Side-chain swaps in an antibody Fv against an iron-sulfur subunit

The target is the ubiquinol-cytochrome c reductase iron-sulfur subunit from Alcanivorax: MALEEHSGELRDPDSDVNQQPDYARNAVRSIRDDIFVAVGICTHLGCVPNYEPDGRAEVKHALFFCPCHGSKFDLAGRVFKGVPAPTNLIIPPHQYLGNNVLEIGSDATTS

The starting Fv, numbered sequentially along each chain: VH: EVQLVESGGGLMRPGGSLKLSCAASGFTISYSVFSWVRQTPEKRLEWVAYIHIMGYPKYYADTEKGRFTISRDNAKNTLYLQLSSLKIEDTAMYYCVRYEVNYSPSSYWGQGTSVTVSS VL: DIKMTQSPSSMYASLGERVTFTCKASQDIKDIVSWFQQRPGKSPKTLIYRSSYLADGVPSRFSGSGSGQDYSLTISSLEYEDMGVYFCLQEFNILGTFGGGTKLELK

Here is the predicted structure of the unmutated complex.
Amino acid sequence: MALEEHSGELRDPDSDVNQQPDYARNAVRSIRDDIFVAVGICTHLGCVPNYEPDGRAEVKHALFFCPCHGSKFDLAGRVFKGVPAPTNLIIPPHQYLGNNVLEIGSDATTS
Amino acid sequence: EVQLVESGGGLMRPGGSLKLSCAASGFTISYSVFSWVRQTPEKRLEWVAYIHIMGYPKYYADTEKGRFTISRDNAKNTLYLQLSSLKIEDTAMYYCVRYEVNYSPSSYWGQGTSVTVSS
Amino acid sequence: DIKMTQSPSSMYASLGERVTFTCKASQDIKDIVSWFQQRPGKSPKTLIYRSSYLADGVPSRFSGSGSGQDYSLTISSLEYEDMGVYFCLQEFNILGTFGGGTKLELK
């Protein structure tokens, strides 16, 4: 709900630029709604975004904020307008293996 | 000690090709974003290419788009810039640039490798 | 395309003087400006990022300011090791644009 309410402030709210596998091309950019998996390296110049639960830089809700140059990402890793990062955070290939085991760096899909 | 050492420069004729290397030591390149920046004989600095940690996304300056290819080999701890269809205006010192990881955006520049293109 | 204009191309100053470099962007770049020092024969070194933040290990005599399109770098009291060329860089775009540089010479 909160993610949809702020889509007008985002550079690529529908994730049209391929920064995620097809299975994470959805509103939460996740396989499971309760776990978000992303490459924690800003798409600008490679600093590490911080989780800011109380907001930062004119945003009043939780976000990821990169302190190096001020890029802002929502909780699905989608980049805001007016910041230097050009694309959403990278969602790596990943999959869940049975008993809540998460594998990052590979998945079951092959084209 | 952290070092970035560029190599592979030289004197070329227009239309030629070179492959520049940037060997890193004292750290692993796996978690760093890199760029190539060049300094012309007039001392102007120009961004050339960019590569993120997974080998993508990549970005190139409009003036060299389609002629240069940036790549990385994390196993060899080395970055590359393939220069093709060289022009006289590509004459420059080419620097490999790493951004400091975590909380400091200070860039680390190698010593550079010289590329001269003349007929 | 964002152009960064630095002038003058060179300036002279005496030890202990206050020195100010200026840089003008062709559009609002929202304070996303870095300043670099290149000493003779050396690679550039970051001094300031985001207009006013001092990079690690940079002496406190360096400071940056500005907003919108107009930015400056100040050395509060010039020291001998400060000789070199100073560049501004806009990082509002992924491939930023450097200014043409200002050479600082003693005298």

Every structure and outcome here is computed rather than measured.

Q: Weaker or stronger: the binder with light Glu91 to Ala and light Phe92 to Trp?

A: Stronger, by prediction, so it becomes the parent sequence. The larger Trp rests against target Gly82, Val83 and Pro84, a stretch Phe only grazes. Ala keeps the backbone hydrogen bond to target His44 but gives up target Leu45 and His69. This variant alone cannot separate the two swaps.

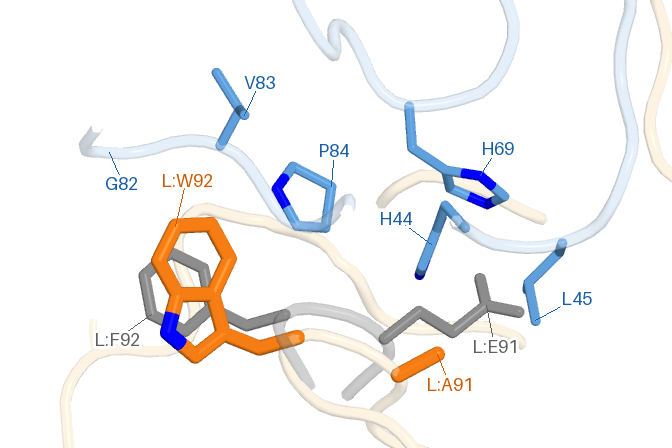
Light Glu91 to Ala and Phe92 to Trp, old side chains gray and new orange, with target His44, Leu45, His69 and Gly82 to Pro84 in blue. These views use one predicted model apiece and draw its polar contacts as dashes; only those that persist from model to model count as bonds in the text.

Q: Keep, cut or indifferent: heavy Val101 to Pro?

A: Keep; predicted binding improves, and Pro joins the parent sequence. Val sits against target Gly46, which Pro merely brushes, but neighboring heavy Asn102 gains a backbone-to-backbone hydrogen bond with target Val48. Proline's rigidity may shape the loop for that pairing.

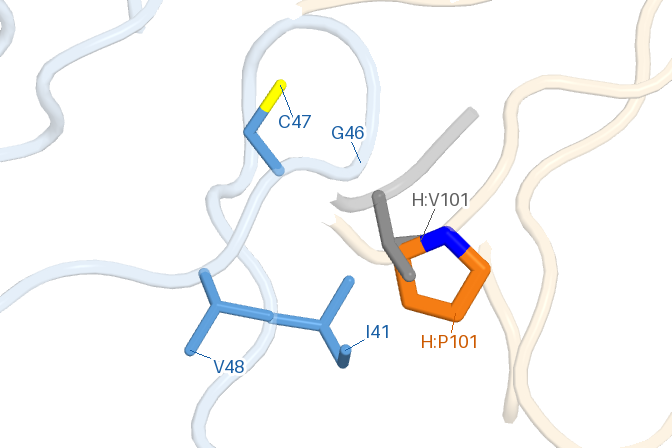
Heavy Val101 to Pro, near target Ile41, Gly46 and Val48.

Q: Does heavy His52 to Phe raise predicted binding?

A: No, it lowers it sharply. His hydrogen-bonds to the backbone of target Ile41 and Cys42. Phe lies against much the same surface, but its ring has no nitrogens to make those bonds, which probably explains the drop.

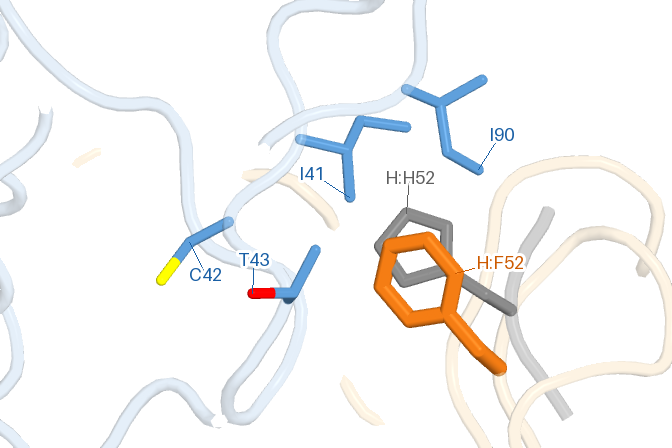
Heavy His52 to Phe, with target Ile41, Cys42, Thr43 and Ile90.

Q: Is the light Arg50 to Asn variant predicted to bind more strongly?

A: No, it appears weaker. Arg hydrogen-bonds to the backbone of target Pro67 and lies against target His69. Asn instead bonds to target His69 and the Cys68 backbone. These bonds may not make up for the packing of a longer side chain.

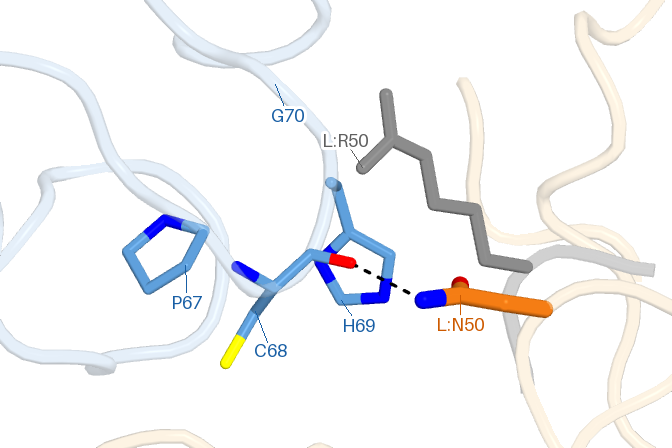
Light Arg50 to Asn, beside target Pro67, Cys68 and His69.

Q: How does predicted affinity change with heavy Tyr59 to Asp?

A: It falls. The Tyr ring leans on target Pro86, while the short, charged Asp finds no lasting contact. Aromatic faces suit proline rings, and losing that pairing is the likely cost.

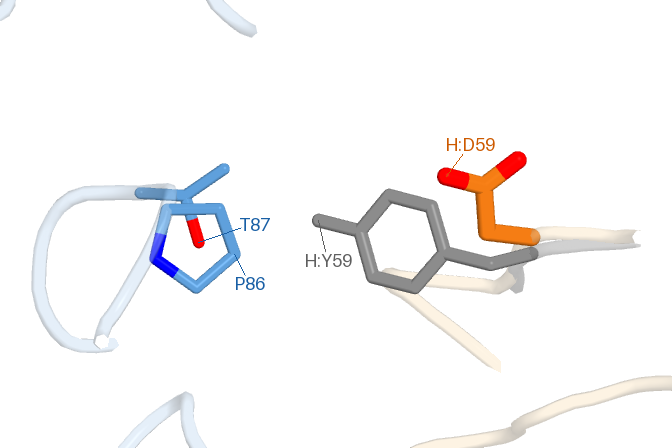
Heavy Tyr59 to Asp, with target Pro86 and Thr87.

Q: Weaker or stronger: the binder with heavy Val33 to Gly?

A: Much weaker, as modelled. Gly loses Val's contact with target Gly46, and heavy Tyr50 loses its hydrogen bonds to the backbone of target Thr43 and His44. Val may help position that neighbor as well as fill space.

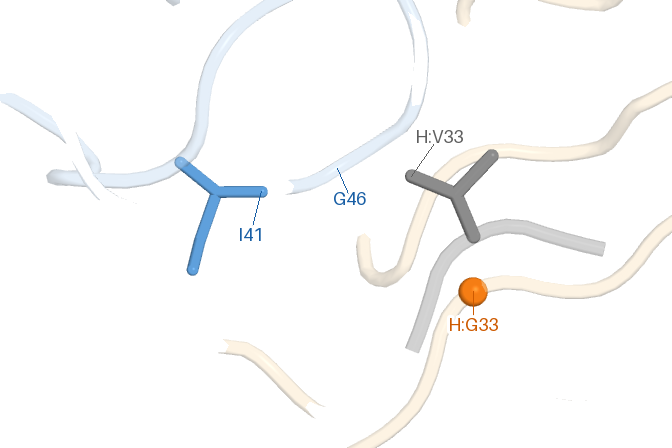
Heavy Val33 to Gly, near target Ile41 and Gly46.

Q: What is the call on light Ile32 to Leu: keep, cut or indifferent?

A: Cut; predicted binding worsens greatly. Both isomers touch target His69 and Pro84. Heavy Trp47 parts from target Leu45, but other contacts form, so the contacts do not readily explain so large a loss.

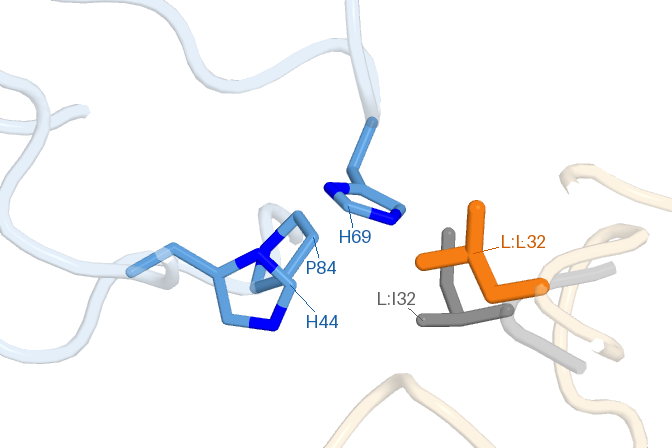
Light Ile32 to Leu, with target His44, His69 and Pro84.

Q: Does heavy Pro57 to His raise computed binding?

A: No, it lowers it substantially. Pro hardly reaches the target, whereas His hydrogen-bonds to target Gln19. However, heavy His52 loses its bond to the backbone of target Ile41, suggesting that Pro matters for the shape of its loop.

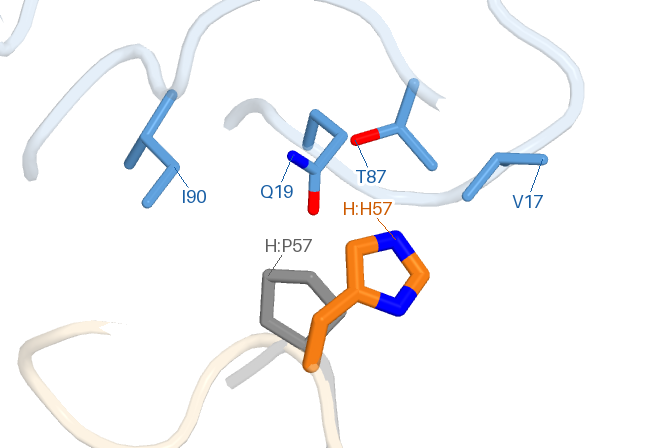
Heavy Pro57 to His, near target Gln19, Thr87 and Ile90.

Q: Is the heavy Met54 to Glu variant predicted to bind more strongly?

A: No, it appears to bind more weakly. Met nestles against target Pro92 and Pro93, while Glu shifts to target Ile90. This nonpolar patch probably offers a charge little in return for the water it sheds.

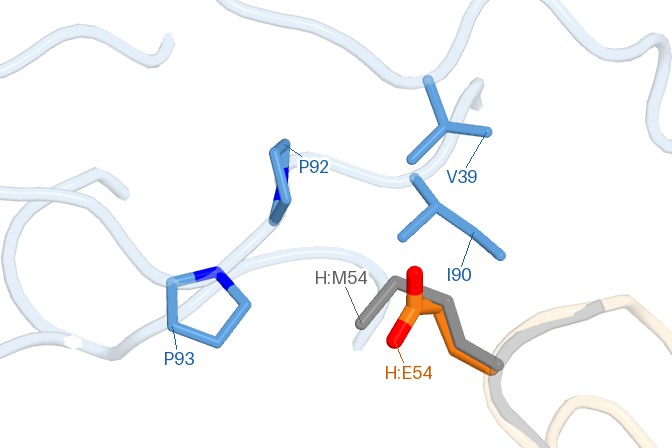
Heavy Met54 to Glu, with target Val39, Ile90, Pro92 and Pro93.

Q: What happens to predicted affinity with light Ala91 to Glu?

A: It rises, and the original Glu returns to the parent sequence. It keeps the backbone bond to target His44 and regains contact with target Leu45, plausibly through its longer reach. This points to light Trp92 as the source of the first variant's gain.

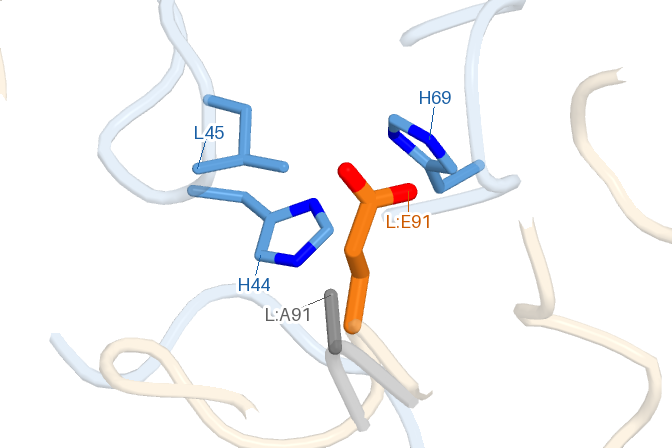
Light Ala91 to Glu, beside target His44, Leu45 and His69.

Q: Weaker or stronger: the binder with heavy Asn102 to Gly and heavy Tyr103 to Lys?

A: Neither, by prediction, so the parent sequence stands. Gly preserves the hydrogen bond with target Val48, which uses only backbone atoms, and Lys takes over Tyr's contact with target Pro67.

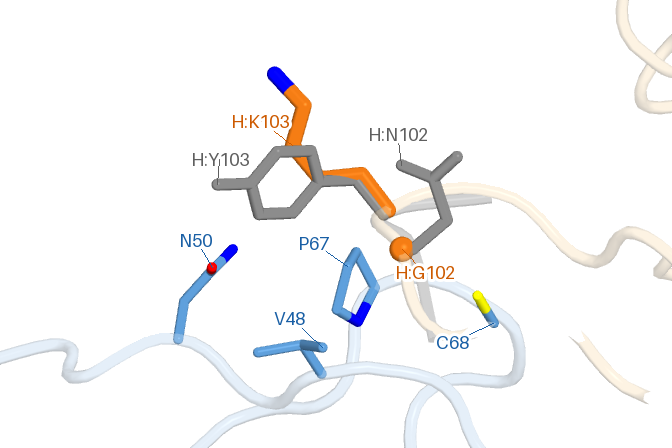
Heavy Asn102 to Gly and Tyr103 to Lys, with target Val48, Pro67 and Cys68.

Q: Keep, cut or indifferent: heavy Tyr103 to Lys with light Arg50 to Met?

A: Cut; modelled binding worsens. Met stays against target His69 but cannot make Arg's bond to target Pro67. Lys also leaves that proline, only skimming target Cys68, and heavy Asn102 loses its bond with target Val48. Either swap could contribute.

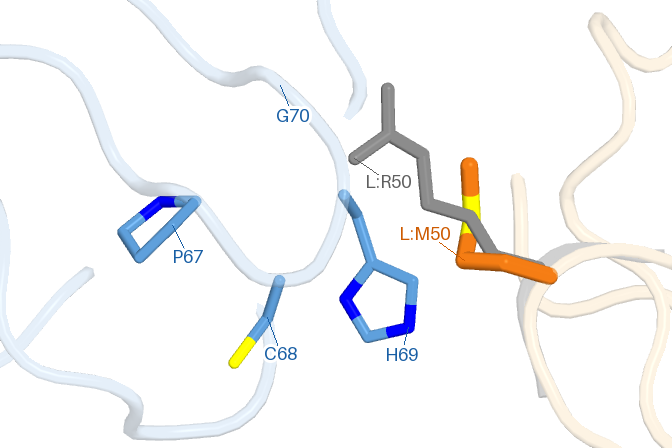
Light Arg50 to Met, near target Pro67, Cys68 and His69.

Q: Does heavy Tyr103 to Lys alone raise predicted binding?

A: No, it lowers it. Again, the packing against target Pro67 and the backbone bond with target Val48 disappear. Both survive when heavy Gly102 accompanies Lys, so glycine's flexibility may let the loop accommodate this swap.

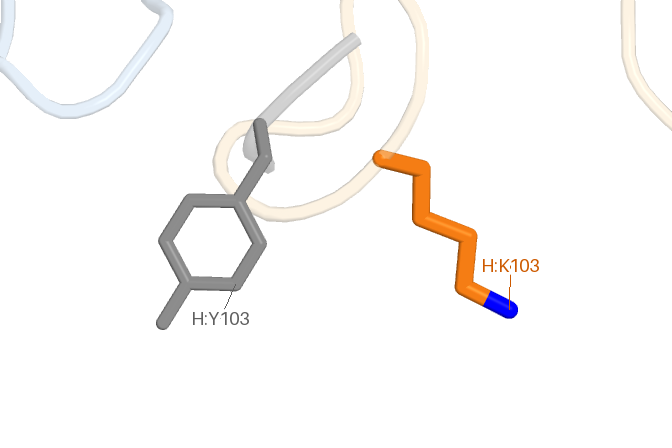
Heavy Tyr103 to Lys, with the old binder laid onto the new pose.

Q: Is the variant with heavy Asn102 to Gly and light Arg50 to Met predicted to bind more strongly?

A: No, it appears comparable, and neither swap is kept. Gly holds the bond with target Val48, and Met covers target His69. Arg's bond to target Pro67 seems dispensable here, although Gly could be masking a cost.

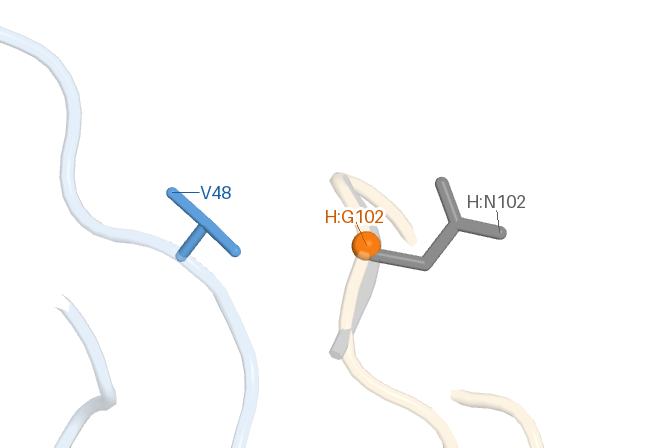
Heavy Asn102 to Gly, beside target Val48.

Q: How does predicted affinity respond to heavy Tyr59 to Trp?

A: It holds steady, and Tyr stays. Trp still rests on target Pro86 and also reaches target Thr87. Taken with the Asp result, this suggests that covering the proline matters and extra ring area adds little.

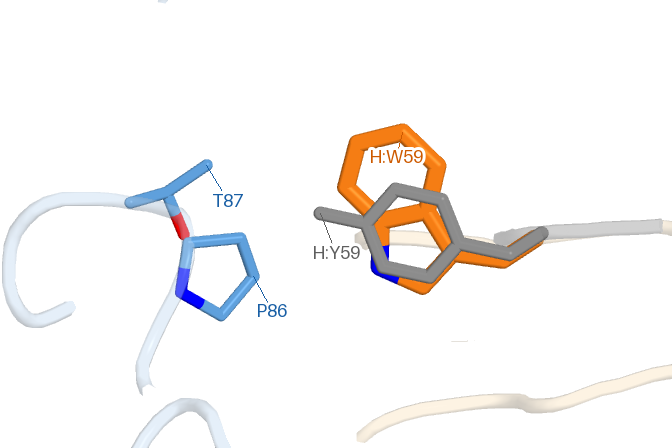
Heavy Tyr59 to Trp, with target Pro86 and Thr87.

The best design carries heavy Val101 to Pro and light Phe92 to Trp, and is predicted to bind far better than the start: VH: EVQLVESGGGLMRPGGSLKLSCAASGFTISYSVFSWVRQTPEKRLEWVAYIHIMGYPKYYADTEKGRFTISRDNAKNTLYLQLSSLKIEDTAMYYCVRYEPNYSPSSYWGQGTSVTVSS VL: DIKMTQSPSSMYASLGERVTFTCKASQDIKDIVSWFQQRPGKSPKTLIYRSSYLADGVPSRFSGSGSGQDYSLTISSLEYEDMGVYFCLQEWNILGTFGGGTKLELK

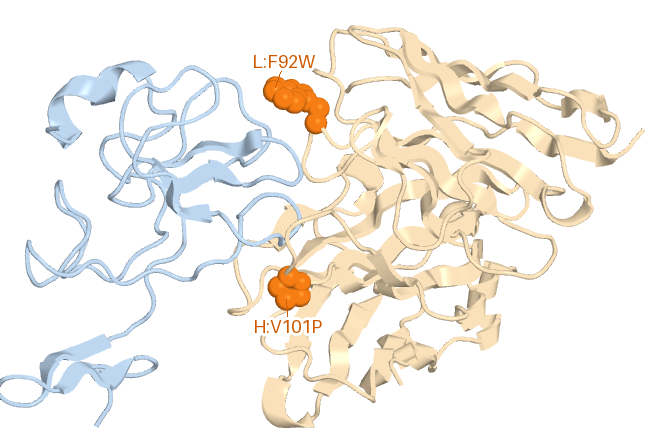
The final complex, target pale blue and binder pale orange, with heavy Pro101 and light Trp92 as orange spheres.

The predictions favor a binder that hydrogen-bonds to the target's exposed loop backbone, through the side chains of heavy Tyr50 and His52 and the backbone of heavy position 102. Heavy Val33, Pro57 and Pro101 appear to support those bonds. They also favor broad nonpolar surfaces against the target's prolines: Trp at light 92, Tyr or Trp at heavy 59, Tyr at heavy 103 and Met at heavy 54. Around target Leu45 and His69, they prefer light Glu91, light Ile32 and a long side chain at light 50.

They disfavor acidic residues at heavy 54 and 59, Lys at heavy 103 without Gly beside it, and even the conservative Leu at light 32. Above all, they argue against trading away the backbone hydrogen bonds of heavy Tyr50 and His52 for new contacts elsewhere.